Interviewer: The starting design is a nanobody against an AprI/Inh family metalloprotease inhibitor from Alphaproteobacteria.

Target: MKRLVLAFLAIATPAMAADKLAPPSKVQTMWGDVAVMNAKDEDPCSVTLFDDKVPGGYRITQYDGCDKAYPVMAKVKAWRVYTDGQMSFADSKGKDLIRFKGKEYHYFAIKKVDGIAKIYSAQEVAE

Nanobody: QVQLQESGGGLVQAGGSLRLSCAASGSIVRIFAMGWYRQAPGKEREFVAGIDASGRTNYADSVKGRFTISRDNAKNTVYLQMNSLKPEDTAVYYCAVLAFVPIDPGSGRLTLKKYWGQGTQVTVSS

Predicted complex (target, then binder):
Amino acid sequence: MKRLVLAFLAIATPAMAADKLAPPSKVQTMWGDVAVMNAKDEDPCSVTLFDDKVPGGYRITQYDGCDKAYPVMAKVKAWRVYTDGQMSFADSKGKDLIRFKGKEYHYFAIKKVDGIAKIYSAQEVAE
Amino acid sequence: QVQLQESGGGLVQAGGSLRLSCAASGSIVRIFAMGWYRQAPGKEREFVAGIDASGRTNYADSVKGRFTISRDNAKNTVYLQMNSLKPEDTAVYYCAVLAFVPIDPGSGRLTLKKYWGQGTQVTVSS
Repeated sequence: MKRLVLAFLAIATPAMAADKLAPPSKVQTMWGDVAVMNAKDEDPCSVTLFDDKVPGGYRITQYDGCDKAYPVMAKVKAWRVYTDGQMSFADSKGKDLIRFKGKEYHYFAIKKVDGIAKIYSAQEVAE
Repeated sequence: QVQLQESGGGLVQAGGSLRLSCAASGSIVRIFAMGWYRQAPGKEREFVAGIDASGRTNYADSVKGRFTISRDNAKNTVYLQMNSLKPEDTAVYYCAVLAFVPIDPGSGRLTLKKYWGQGTQVTVSS
């Protein structure tokens, strides 16, 4: 008599790949002053991206008026870079409030929040 | 309307030093970034040094350790201290400025614009 062994095939669904933060060496290529702008390159406000760690990512400071031009900036407490090269502004819990894609000195909002469309790095002082 | 005034170029012997200056004036609300480029005869213009509003600097590899960029925010002026000069540093040096400026007179709304100086000649003799 053959023994019937019921093998449950566990189909391991791949865990949704969590966004992985880039190593500090990547952050060190991207820190500095950036301009936050709308789609028409108007209403710029300055923020400074730092490479020291804070709750939620890396330290970000804002010049006066960023939160008046772009209300979401009142919630922004940190910035982050992901291994895929995307950048985000986040709250102190690390929740993305706005996410950008691009490279080096030119980043574009994946989805606009309060009209924020672009960030430009001051490291691009000329063409 | 923004104007850039460069100064400090000239002829210097190898191993010598020069200090370039660039003063920005006109309808500027904020200087976002300032920097220096150079162009030697028959070559493309190349980046030399940059400094942002927070004072973070960046240098071309060819000048690291020899050149120092700095700024005076009260005067809207950027400086390039060039030490240990070599003949290969011979070029026209251009100031570049990124600034927040009014879109329209009196509107209060701003845009970001890039400005170039006229250039100043630096010649390093061997």

How does it sit?

Designer: Every structure and binding effect here is a prediction, with no measurement behind it. Numbering runs sequentially along each chain. The binder's F32, in CDR1, lies against target strand residues D33 to A35 and S121, and against A122. CDR2 hydrogen-bonds around the target's W31 and D33, while CDR3 follows its acidic loop, D41 to P44. The binder's L98 and framework residues meet the target's C-terminal helix.

Interviewer: The binder's R109, in CDR3, forms salt bridges with the target's E42 and D43. What does R109→Y do?

Designer: Predicted binding is essentially unchanged, so R109 stays. The tyrosine finds no lasting contact and the nanobody sits differently, which makes the value of those salt bridges hard to judge.

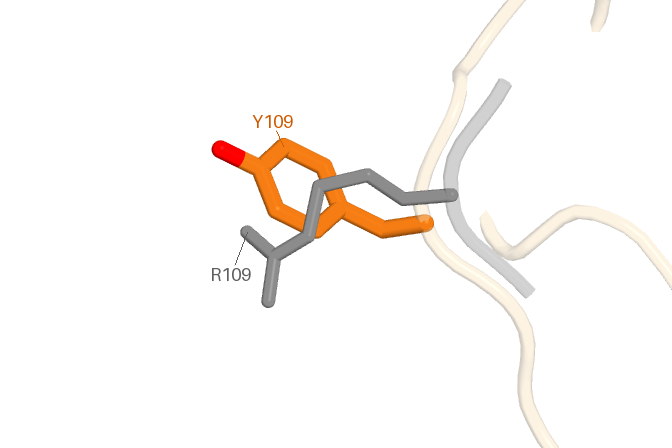
R109→Y, with the old binder overlaid on the new pose; close-ups show old side chains in gray, new ones in orange and target residues in blue, though none is near enough here. Only one of the repeated predictions is pictured each time, with dashes for its possible hydrogen bonds; the text goes by what most predictions agree on, which may be fewer bonds.

Interviewer: What about A53→Q + R56→K + T111→R? In CDR2, A53's backbone hydrogen-bonds to target D33, and R56 rests on target W31, bonding to its backbone and Q28's. In CDR3, T111 bonds to target D41's backbone.

Designer: Predicted binding improves, and this becomes the current lead. Q53 keeps the backbone bond and adds a hydrogen bond to target S46, K56 holds on to W31, and R111 forms a salt bridge with target E42. The added polar contacts may help, but no single substitution can take the credit.

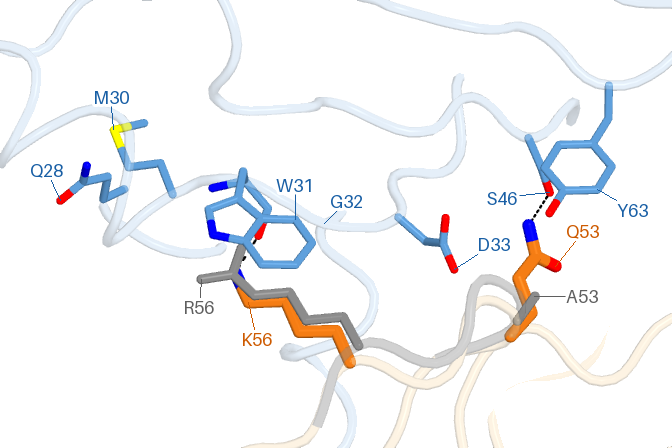
R56→K and A53→Q, with target Q28, W31, D33 and S46.

Interviewer: The next step is R111→Q + L112→N. R111 has that salt bridge, while L112 touches target M37 and pairs backbone to backbone with D41.

Designer: Predicted binding is greatly reduced, and no reliable pose emerges. The pair removes a positive charge and a hydrophobic side chain together, so either loss could be responsible.

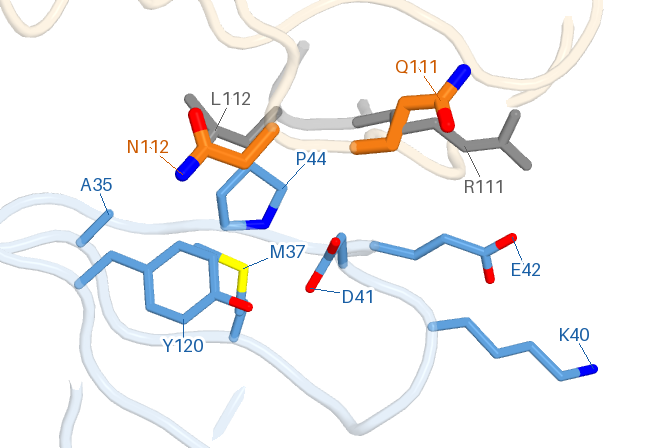
R111→Q + L112→N overlaid on the earlier pose, near target M37, D41, E42 and Y120.

Interviewer: Back on the current lead, Q53 contacts target D33 and S46. How does Q53→S fare?

Designer: It reduces predicted binding. Serine hydrogen-bonds to D33 but no longer reaches S46. The binder's S54 also loses its side-chain bond to D33, and its framework Y37 loses contacts at the target's C-terminus. Perhaps the new serine merely competes with its neighbour.

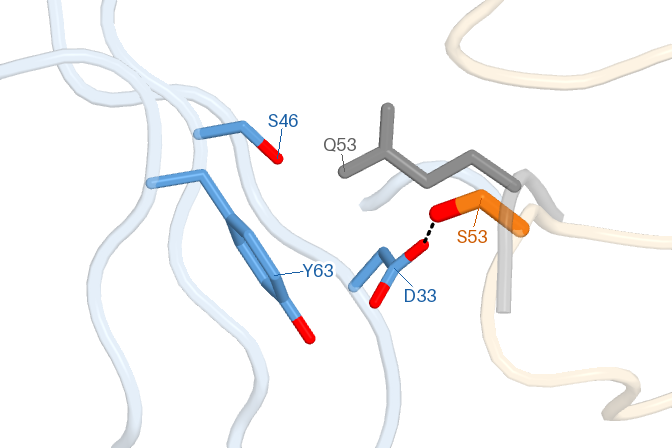
Q53→S beside target D33, S46 and Y63.

Interviewer: And K56→L + R111→Y + L112→W? The old residues touch the target's W31, E42, and M37 with D41, respectively.

Designer: There is a large reduction in predicted binding, with no trustworthy placement. Tryptophan may be too bulky at 112, though the lost positive charges could also matter.

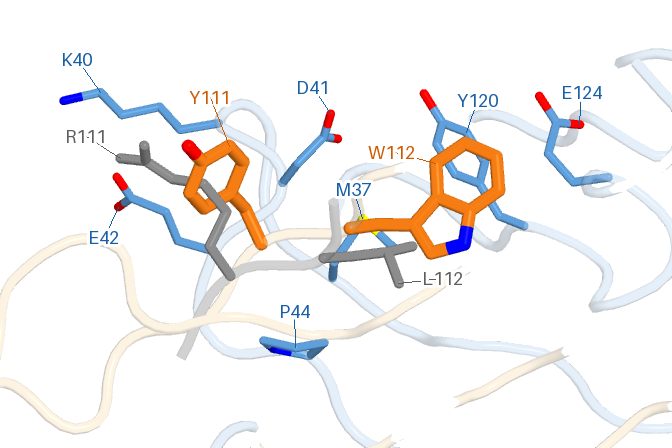
L112→W and R111→Y overlaid on the earlier pose, with target M37, E42 and Y120.

Interviewer: K56→R + R111→Y + L112→I replaces the same residues, with the same partners. What happens?

Designer: Again predicted binding falls sharply, and the pose is uncertain. Arginine keeps the charge at 56 and isoleucine stays hydrophobic, so shape may matter, or the tyrosine may fit poorly. This step cannot separate them.

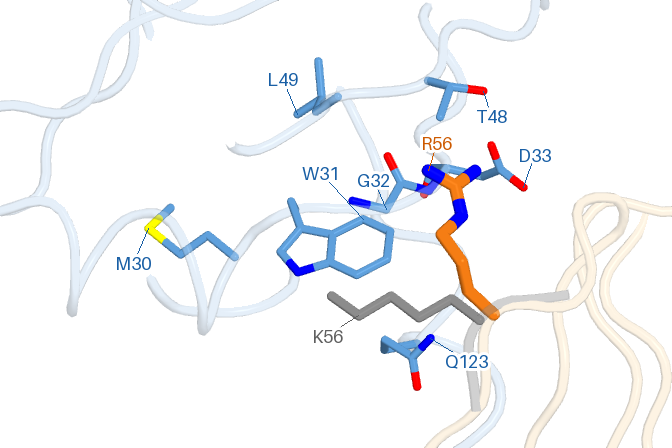
K56→R overlaid on the earlier pose, near target W31, G32 and D33.

Interviewer: F100, in CDR3, lies against target A35, P44 and C45. What comes of F100→I?

Designer: Predicted binding is much reduced. Isoleucine retains only P44, and the binder's F47, S54 and L98 lose contacts too. The broad aromatic ring probably spans a patch that a shorter, branched side chain cannot cover.

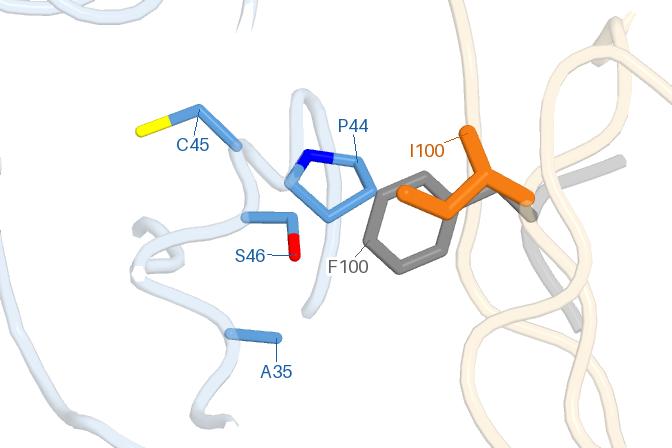
F100→I with target A35, P44, C45 and S46.

Interviewer: Now take F32→V + L98→N. F32 covers target D33 to A35, S121 and A122, and L98 leans on the helix at E124 and V125.

Designer: The pair reduces predicted binding severely, leaving no dependable pose. Shrinking one hydrophobic side chain and making another polar could each undermine the packing.

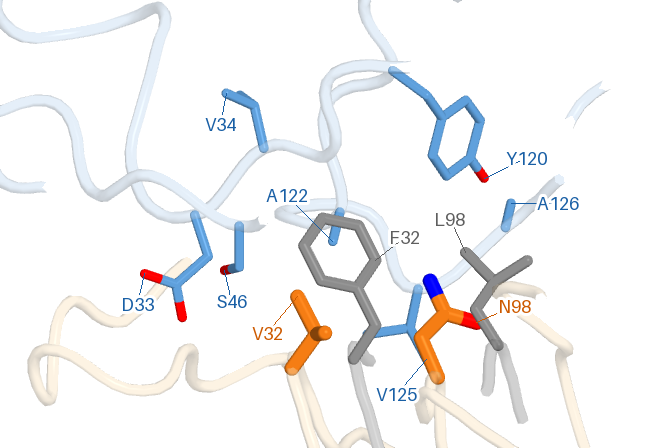
F32→V + L98→N among target D33, V34, A122 and V125.

Interviewer: What about F32→Q alone, on that same patch?

Designer: That also brings a steep drop in predicted binding, without a convincing pose. Here position 32 is isolated. A flexible, polar amide seems a poor replacement for a flat ring lying between the target's strands and helix.

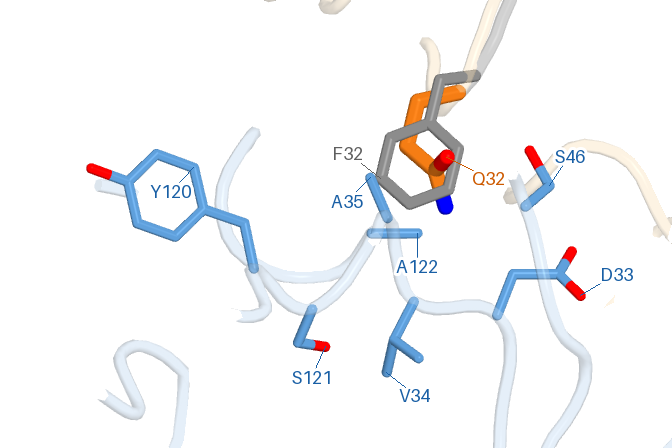
F32→Q overlaid on the earlier pose, with target D33, V34, A35 and A122.

Interviewer: In CDR2, D52 touches target D33 and hydrogen-bonds to its backbone, with their negative charges close together. What does D52→H do?

Designer: It improves predicted binding and gives us a new current lead. Histidine keeps the backbone bond and also rests against target A122 and A126, while the binder's Y37 moves its bond from A126 to E124. Relief of charge repulsion is a likely reason, along with the added packing.

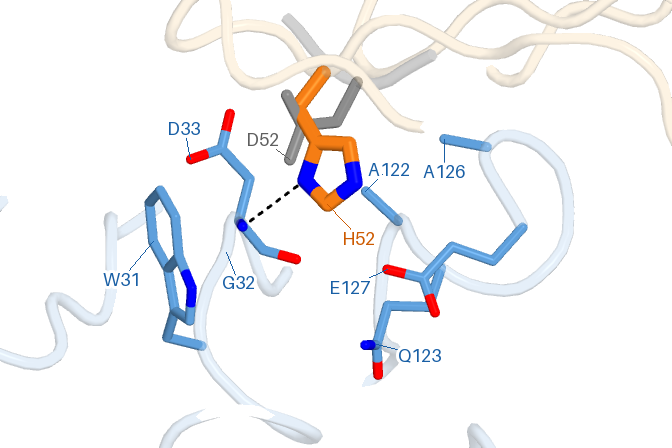
D52→H near target D33, A122 and A126.

Interviewer: Next is Q53→W + K114→L. Q53 bonds to target D33 and S46. K114, in CDR3, makes a salt bridge with target E124 and touches V125.

Designer: Predicted binding is heavily reduced. Tryptophan contacts target D33 and Y63 but gives up the S46 bond and its own backbone bond. Leucine loses the salt bridge and only grazes V125. Either site could account for the decline.

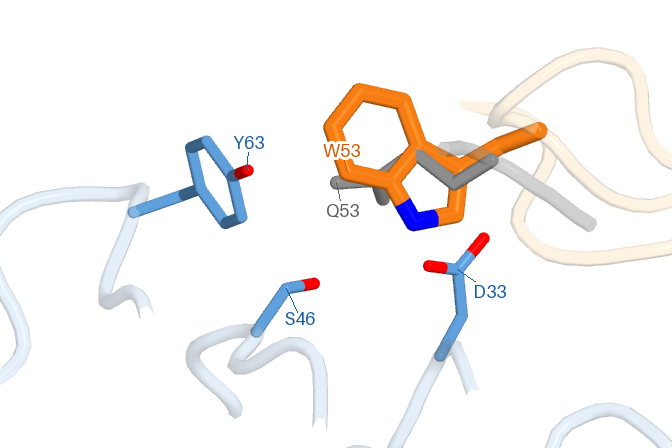
Q53→W beside target D33, S46 and Y63.

Interviewer: The binder's F32 now touches target S46 as well as D33 to A35 and A122. How about F32→Y?

Designer: The loss in predicted binding is large, and the nanobody cannot be placed with confidence. Tyrosine adds only a hydroxyl, which suggests the site lacks either room or a partner for it.

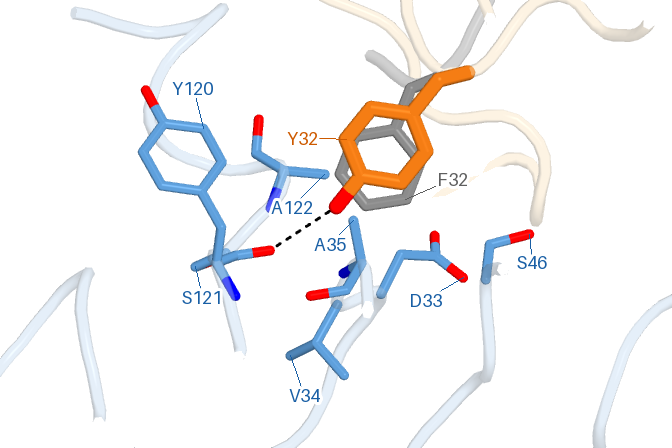
F32→Y among target D33, V34, A35, S46 and A122.

Interviewer: The binder's G35, in CDR1, only brushes target V125. What follows from G35→D?

Designer: Greatly reduced predicted binding, with no settled pose. Glycine may leave space for the target's helix, whereas aspartate would put bulk and charge beside a hydrophobic valine in an already acidic stretch.

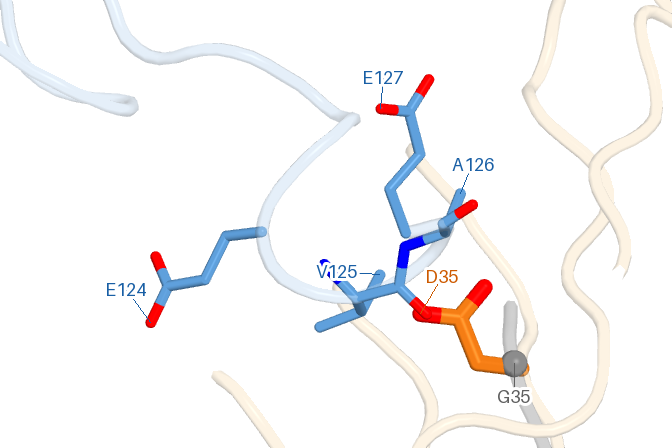
G35→D overlaid on the earlier pose, near target E124 to E127.

Interviewer: R111 still has its salt bridge with target E42. What does R111→S do?

Designer: Predicted binding is improved, so S111 joins the current lead. Serine only skims target D41 and P44, while the binder's H52 gains a hydrogen bond to E127. The local contacts don't explain the gain. Still, the salt bridge appears dispensable, which casts more suspicion on replacing L112 in the earlier combinations.

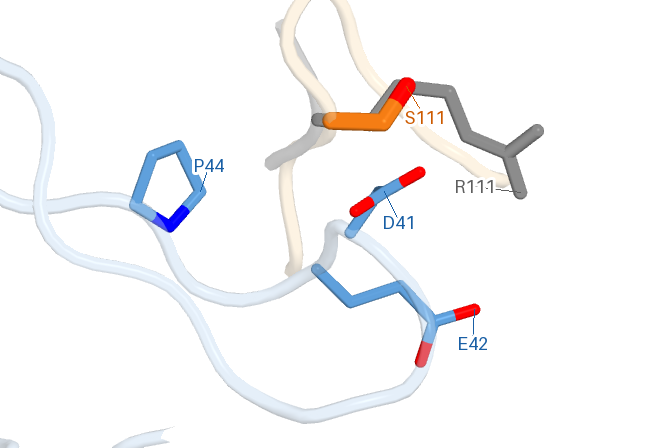
R111→S with target D41, E42 and P44.

Interviewer: K56 now forms a salt bridge with target E127, besides its contacts with W31. What about restoring the original residue, K56→R?

Designer: Predicted binding is reduced, and lysine stays. Arginine keeps the W31 contacts, but the salt bridge disappears, as does H52's bond to E127. The charge is the same, so the larger, flat tip may simply fit less well.

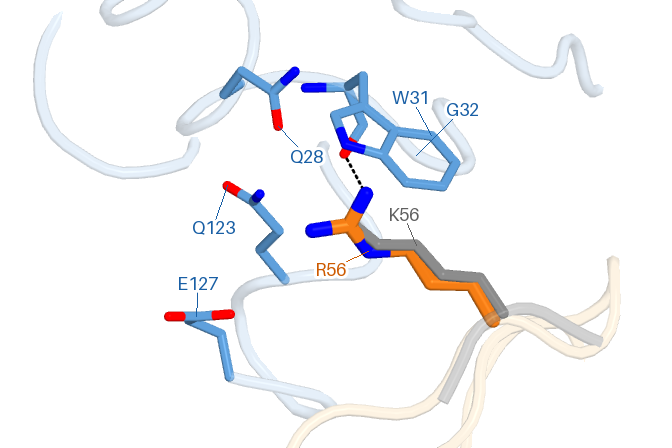
K56→R near target Q28, W31 and E127.

Interviewer: Consider M34→A + Q53→L. The binder's M34, in CDR1, has only glancing contact with target V125 and A126. Q53 bonds to target D33 and S46 and touches Y63.

Designer: Together they improve predicted binding, and both are kept. The alanine still hardly meets the helix, and leucine retains only the backbone bond to D33. The binder's H52 and N58 gain hydrogen bonds to the target's C-terminal backbone, while H52 and K56 let go of E127's side chain. That rearrangement may be the benefit, though neither substitution is isolated.

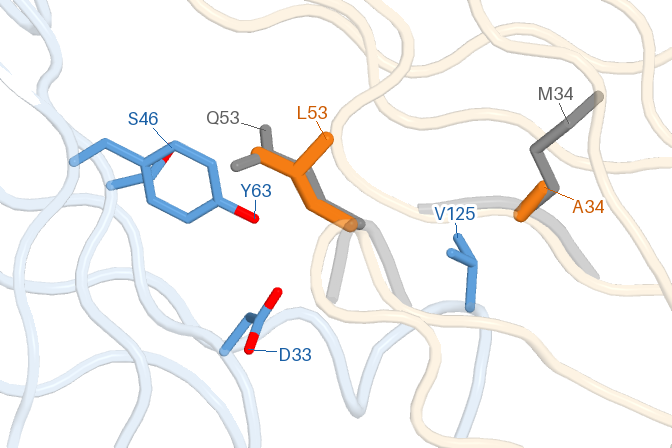
M34→A + Q53→L with target D33, S46, Y63 and V125.

Interviewer: And F32→Y + A33→V? Both binder residues lie against target A122, with F32 also covering D33 to A35.

Designer: Predicted binding drops a long way, and no clear pose remains. Tyrosine alone has a similar effect in the earlier step, so this says little about valine.

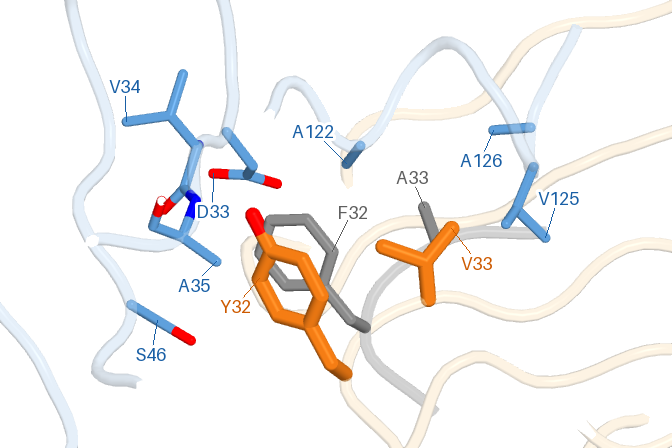
F32→Y + A33→V among target D33, V34, A35 and A122.

Interviewer: Which design comes out best overall?

Designer: The current lead, carrying M34→A + D52→H + A53→L + R56→K + T111→S relative to the start. Its predicted binding is greatly improved, and its interface is modelled with confidence.

Final sequence: QVQLQESGGGLVQAGGSLRLSCAASGSIVRIFAAGWYRQAPGKEREFVAGIHLSGKTNYADSVKGRFTISRDNAKNTVYLQMNSLKPEDTAVYYCAVLAFVPIDPGSGRLSLKKYWGQGTQVTVSS

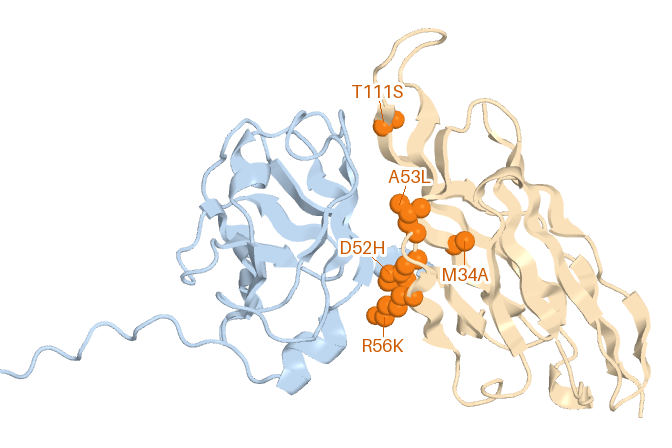
The whole final complex, with the target in pale blue, the binder in pale orange and side chains that differ from the start as orange spheres.

Interviewer: So what does this target want from a binder?

Designer: The predictions favor phenylalanine at binder position 32, against target D33 to A35 and A122, and at 100, against P44. In CDR2 they favor histidine over aspartate at 52, beside the target's acidic D33, and lysine over arginine at 56, on W31. Position 53 bonds through its backbone and accommodates glutamine or, alongside alanine at 34, leucine.

Along the target's acidic loop, positive charge is not automatically useful, since serine outperforms arginine at binder position 111. The best design also keeps L98 on target V125, L112 on M37 and Y120, and K114 paired with E124, though the evidence for those comes only from combined substitutions. The predictions argue against polar groups at binder position 32, even an added hydroxyl, and against isoleucine at 100, serine at 53, or aspartate in place of G35 beside the target's helix.